User: The target is the bacterial addiction module toxin RelE.

Target sequence: MKSRQLAELFAQLADGESLGMPISRPMPVVEHGVHELRVKDRTGQYRIFYFTKKADAILIFHFFKKKTQETPKQEIETAKNRLKEML

Starting binder: MSNKEIIRIQAELFEKAKKIKTPEEGIQLIADAIEKYPDLPKRLAIFSTINLVEGAFLFRGSGRDGGKSEEEKKILEEFKRKALELLRSR

Folding the sequences together gives this model.
Amino acid sequence: MKSRQLAELFAQLADGESLGMPISRPMPVVEHGVHELRVKDRTGQYRIFYFTKKADAILIFHFFKKKTQETPKQEIETAKNRLKEML
Amino acid sequence: MSNKEIIRIQAELFEKAKKIKTPEEGIQLIADAIEKYPDLPKRLAIFSTINLVEGAFLFRGSGRDGGKSEEEKKILEEFKRKALELLRSR
Repeated sequence: MKSRQLAELFAQLADGESLGMPISRPMPVVEHGVHELRVKDRTGQYRIFYFTKKADAILIFHFFKKKTQETPKQEIETAKNRLKEML
Repeated sequence: MSNKEIIRIQAELFEKAKKIKTPEEGIQLIADAIEKYPDLPKRLAIFSTINLVEGAFLFRGSGRDGGKSEEEKKILEEFKRKALELLRSR
């Protein structure tokens, strides 16, 4: 699960491809239209938040390493703030 | 500028961000993006590059547990500080 795999996922989003489970899931706790990419490698599990409008990905805006099964509140709040800063 | 074009620019920036080793290289990446994509809002170029460089450092896995090392944290902090100064310089 290398950075090359992530580059391929970003290219798919850029081409307008819809990604679904298990690679991508909705994250409405951040904002309606936010999804998370779920990536792992030998060093851990990672999450990448991207924002969609009308089902189209329009912004990649947050990266973090997952250390627990639940997404920490701090990552959710950071993501909300970053989305506001970029929109 | 179309929404799909923004994601393509971010993907390009992420590939370049993987090679950054100094704050100055990160600032140059922002400057290059602004010059190459004049229709991209400056605010979006700056924040995108900050977030993408942070992500690239995260995936390098140079720390003991695959996270950011102390040196990488210092580089990232200095880069972010300088990048935010660009917002204020208008």

Expert: Every structure and binding outcome discussed here is computed, not measured.

User: The first round is K4A+I7Y. Binder K4 only grazes the target, while I7 nestles against target L13, A14 and A57 through I60. What happens to binding?

Expert: Predicted binding decreases, so the starting design remains the incumbent. Y7 hydrogen-bonds to the backbone of target F51, but the binder shifts and its R8 loses a salt bridge to target D15. Tyrosine may be too bulky here.

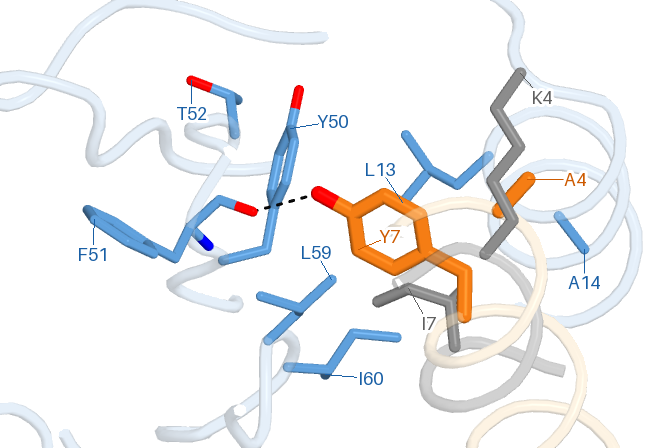
K4A+I7Y near target L13, A14, F51 and I60, with old side chains gray, new ones orange and target residues blue. Here and below, any dashes link polar atoms that lie close in one sampled model; the text goes by what most predictions agree on, which may be fewer bonds.

User: Binder L44 touches target M86, and F47 touches target E85 and M86. Does L44V+F47W make a better or worse binder?

Expert: A worse one, by prediction. W47 keeps both partners, but V44 hardly reaches M86. The shorter side chain or the larger ring could be responsible.

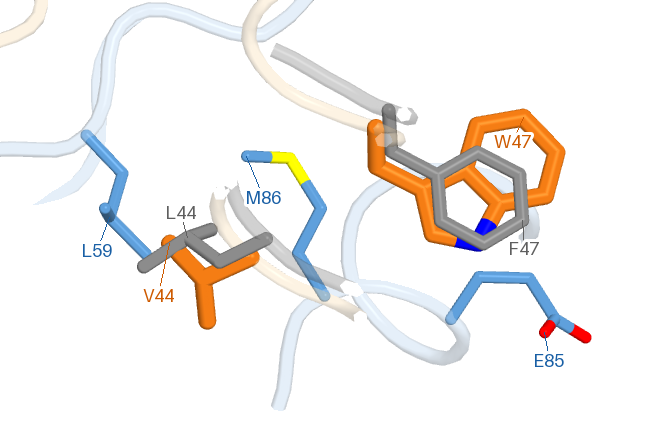
L44V+F47W beside target L59, E85 and M86.

User: Binder A11 brushes target F10, and R43 makes a salt bridge and hydrogen bond with target E85. Does A11E+R43F undermine the incumbent?

Expert: Yes, severely in the prediction. No reliable bound arrangement emerges, so reasons are tentative: phenylalanine cannot replace arginine's polar bonds, and glutamate would put charge beside a hydrophobic ring.

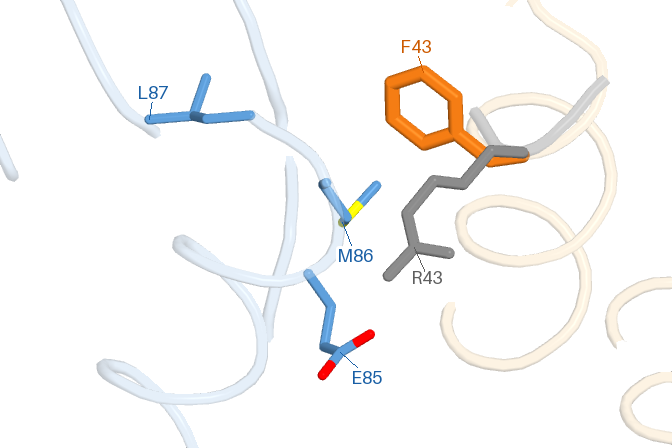
R43F laid onto the incumbent's pose, near target E85, M86 and L87.

User: Binder K18 touches target S3, and F59 rests on target L6, Y46, I48 and F63. Would K18D+F59R lose grip?

Expert: Yes, its modelled grip loosens greatly. D18 still meets S3, but R59 leaves the hydrophobic patch for target M1 and K2, probably because that patch accommodates charge poorly.

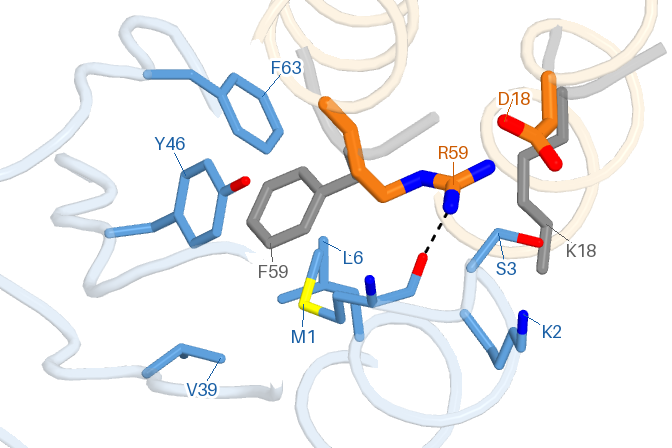
K18D+F59R with target M1, K2, S3, L6 and F63.

User: Binder R8 bonds to target A14 and D15, while F14 lies against target L6, F10 and F63. Does the binder attach better after R8F+F14K?

Expert: No, it is expected to attach far less well. F8 finds no lasting partner, and K14 loses F63. Exchanging charged and aromatic character plausibly mismatches both sites.

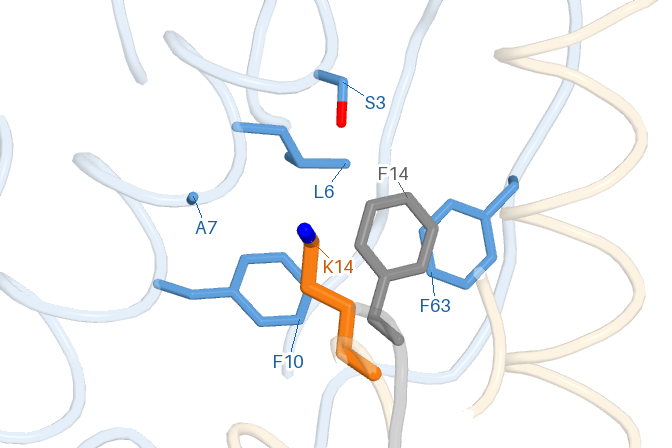
F14K among target L6, F10 and F63.

User: Binder I7 spans a target helix and strand, and G55 skims target F63. What happens to binding with I7V+G55A?

Expert: Computed binding drops sharply. V7 retains only target A14 and I58, while A55 presses on F63. Valine may underfill its site, or the added methyl may push the partners apart.

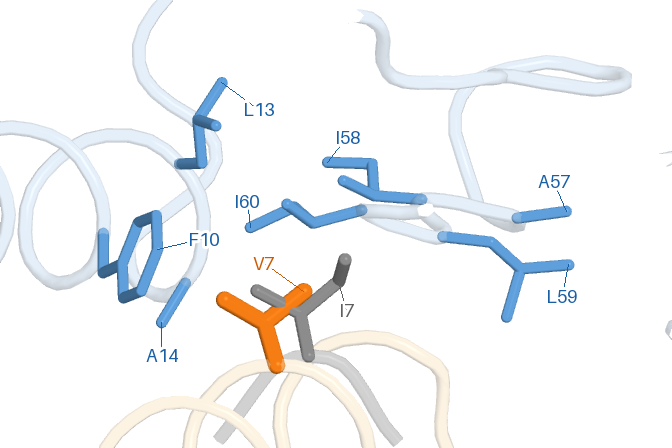
I7V facing target L13, A14 and A57 through I60.

User: F47L+F59I replaces the binder's rings at target E85 and M86 and at the patch around target Y46. Is that a better or worse binder?

Expert: A better one in the prediction, and it becomes the incumbent. L47 keeps both partners. I59 contacts target K2, S3, L6 and Y46, and its backbone hydrogen-bonds to K2. Smaller hydrophobic side chains may seat the binder's third helix better, though neither mutation is tested alone.

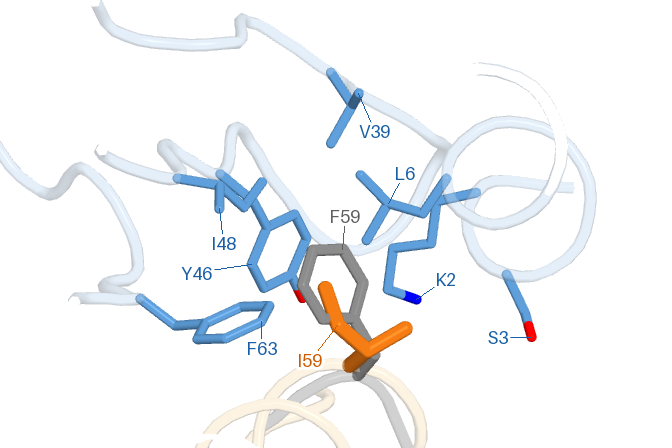
F59I with target K2, S3, L6 and Y46.

User: Binder R43 hydrogen-bonds to target E85's backbone, and N51 to target R82 and F61's backbone. Does R43K+N51D undermine the incumbent?

Expert: Yes, it undermines predicted binding. K43 preserves its bond. D51 gains a salt bridge with R82 but loses the F61 hydrogen bond, probably because aspartate lacks asparagine's donor group.

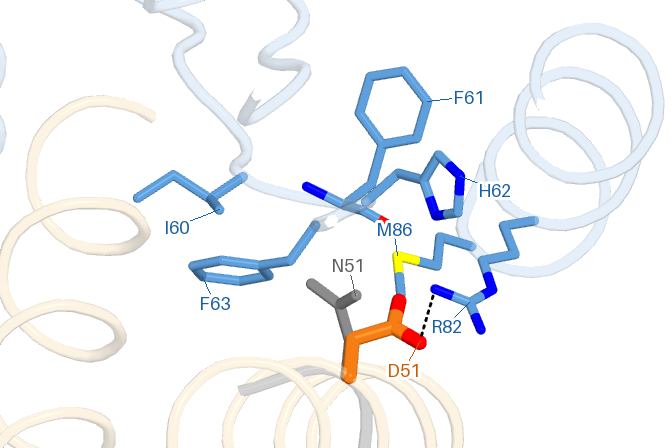
N51D near target F61, R82 and M86.

User: Binder K4 grazes target A14 and D56, L58 covers target Y46 and F63 through K65, and I59 adjoins target L6. Would K4E+L58E+I59F lose grip?

Expert: Yes, its computed grip is far looser. E4 touches A14 and F59 regains target I48 and F63, but E58 abandons Y46 and F63. Its hydrogen bond to K65's backbone seems poor compensation for lost hydrophobic packing.

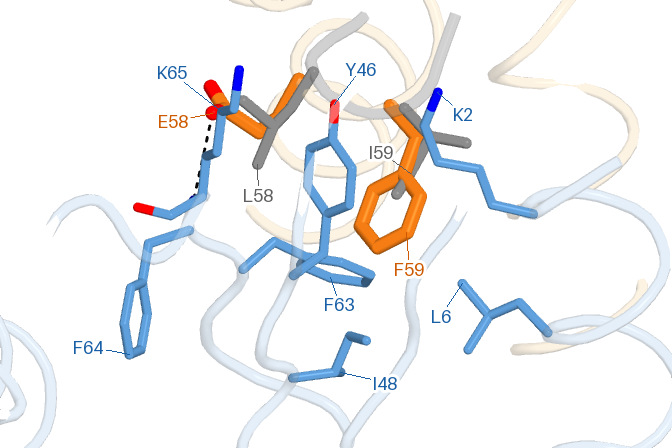
L58E+I59F beside target Y46, F63, F64 and K65.

User: Binder E15 scarcely meets target A7, and L58 sits on the aromatic cluster around target F63. Does E15I+L58Y attach better?

Expert: No, modelled attachment is much poorer. I15 stays peripheral, while Y58 hydrogen-bonds to target K65's backbone and loses Y46 and F63. Leucine's shape apparently matters as well as its hydrophobicity.

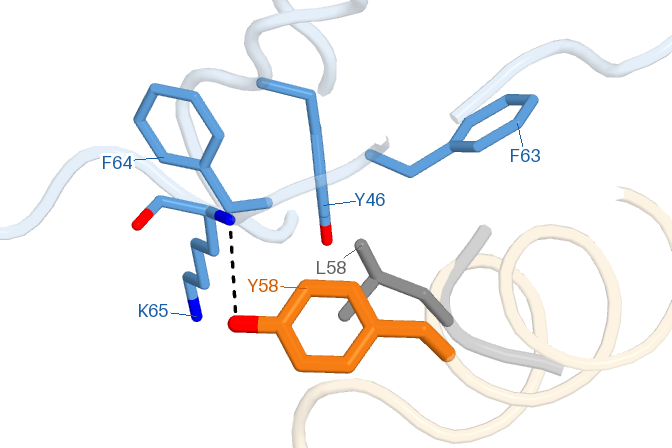
L58Y against target Y46, F63, F64 and K65.

User: Binder L44 leans on target M86, and I59 on target K2, S3, L6 and Y46. What does L44A+I59F do to binding?

Expert: Binding is predicted to decrease. A44 has no stable contact. F59 reaches further across the hydrophobic patch, yet binder I7 loses some packing, suggesting that a local gain can unsettle distant contacts.

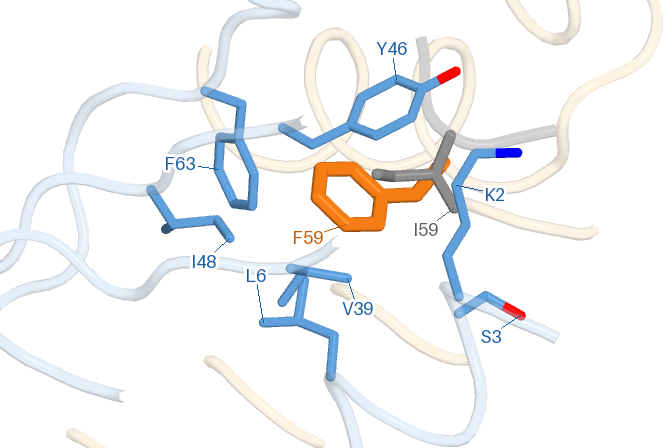
I59F among target L6, V39, Y46, I48 and F63.

User: Binder N3 touches target I58, and binder L58 covers target Y46 and F63 through K65. Is N3D+L58R better or worse?

Expert: Far worse, as computed. D3 keeps its contact. R58 bonds to target E75 and F63's backbone but stops packing against Y46 and F63. Again, polar bonds seem unable to replace leucine's fit.

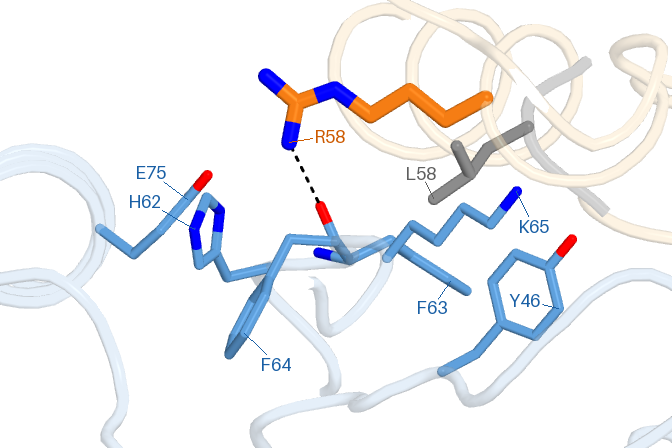
L58R with target Y46, F63, F64 and E75.

User: Binder N3 meets target I58, I6 brushes target I58 and L59, and A11 grazes target F10. Does N3A+I6L+A11M undermine what the incumbent does well?

Expert: No, it is predicted to build on it, and becomes the incumbent. Binder A3 contacts target D56, binder L6 settles on target I58, and binder M11 reaches target F10 and A11. Binder Q10 also gains a hydrogen bond to target I58's backbone. Fuller packing along the first helix may explain the joint gain.

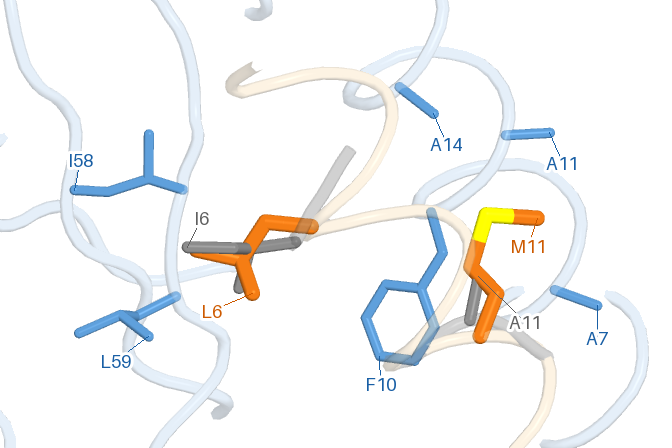
I6L+A11M facing target F10, A11, I58 and L59.

User: Binder I7 contacts target A14 and A57 through I60, K18 hydrogen-bonds to target S3, and loop residue S62 has no regular partner. Would I7L+K18Q+S62G lose grip?

Expert: No, its expected grip is about the same, so the incumbent stays. L7 touches target L13, A14 and I60, Q18 lets go of S3, and G62's backbone bonds to target T43. Gains and losses may cancel.

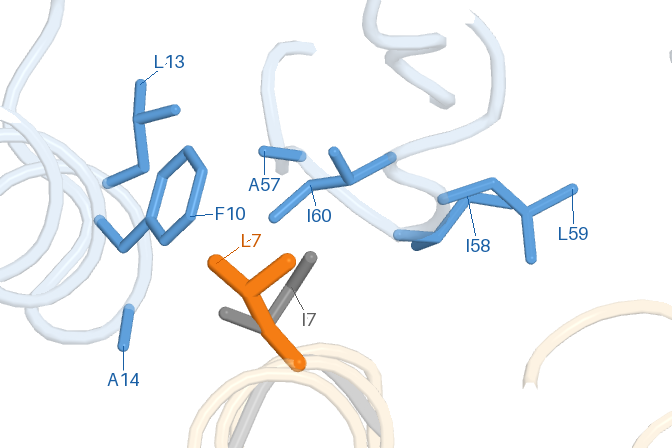
I7L near target L13, A14 and I60.

User: Binder L44 touches target M86, G55 lies near target F63, and I59 contacts target K2, S3, L6 and Y46. Does L44I+G55E+I59D attach better?

Expert: No, predicted attachment is far weaker. There is no dependable pose to interpret, but placing carboxylates against a hydrophobic surface is a likely cost.

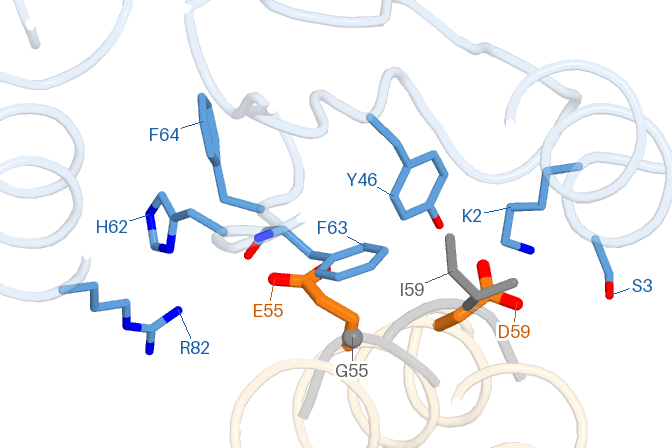
G55E+I59D laid onto the incumbent's pose, near target K2, Y46 and F63.

User: Binder Q10 hydrogen-bonds to the backbone of target I58 and I60, and G55 just reaches target F63. What happens to binding with Q10F+G55A?

Expert: Modelled binding falls steeply. The new phenylalanine cannot make those bonds and hardly meets the strand, while A55 contacts F63. Lost hydrogen bonds and crowding could both contribute.

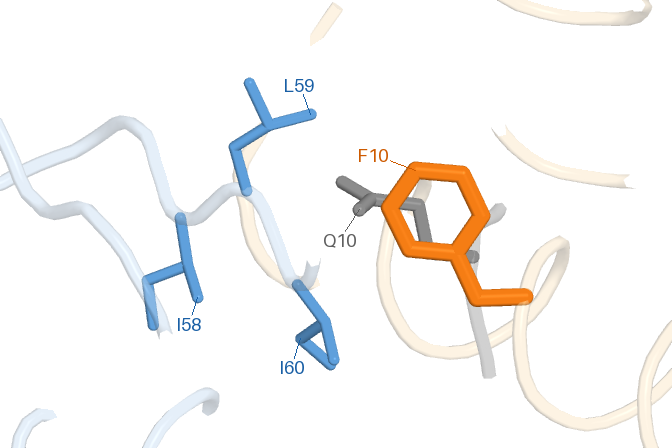
Q10F beside target I58, L59 and I60.

User: Which design is best overall?

Expert: The predictions favor the one carrying N3A+I6L+A11M+F47L+F59I: MSAKELIRIQMELFEKAKKIKTPEEGIQLIADAIEKYPDLPKRLAILSTINLVEGAFLIRGSGRDGGKSEEEKKILEEFKRKALELLRSR

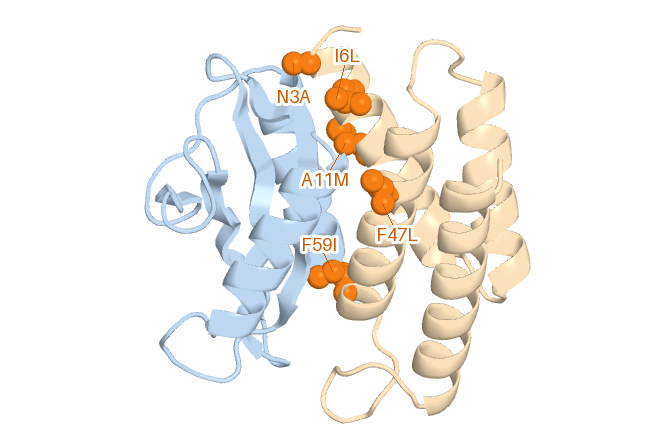
The whole final complex, with the target pale blue, the binder pale orange and side chains that differ from the start as orange spheres.

User: What does this target want from a binder?

Expert: The predictions favor two helices combining well-fitted hydrophobic side chains with hydrogen bonds to the target's strand backbone. On the binder's first helix, that means isoleucine or perhaps leucine at 7, F14 against target L6, F10 and F63, and leucine at 6 and methionine at 11, which arrive together with alanine at 3. On the third helix, it means L44 and L47 at target M86, L58 on target Y46 and F63, and I59 at target L6 and Y46.

The amides of binder Q10 and N51 bond to the backbone of target I58, I60 and F61. Binder R8 and E54 pair with target D15 and R82 respectively, and R43 bonds to target E85's backbone.

Because mutations come in groups, individual blame is inferred. Still, the predictions favor keeping glycine at binder position 55 and avoiding charge at 14, 58 and 59, tyrosine at 7 or 58, shorter side chains at 7 or 44, and the loss of either amide.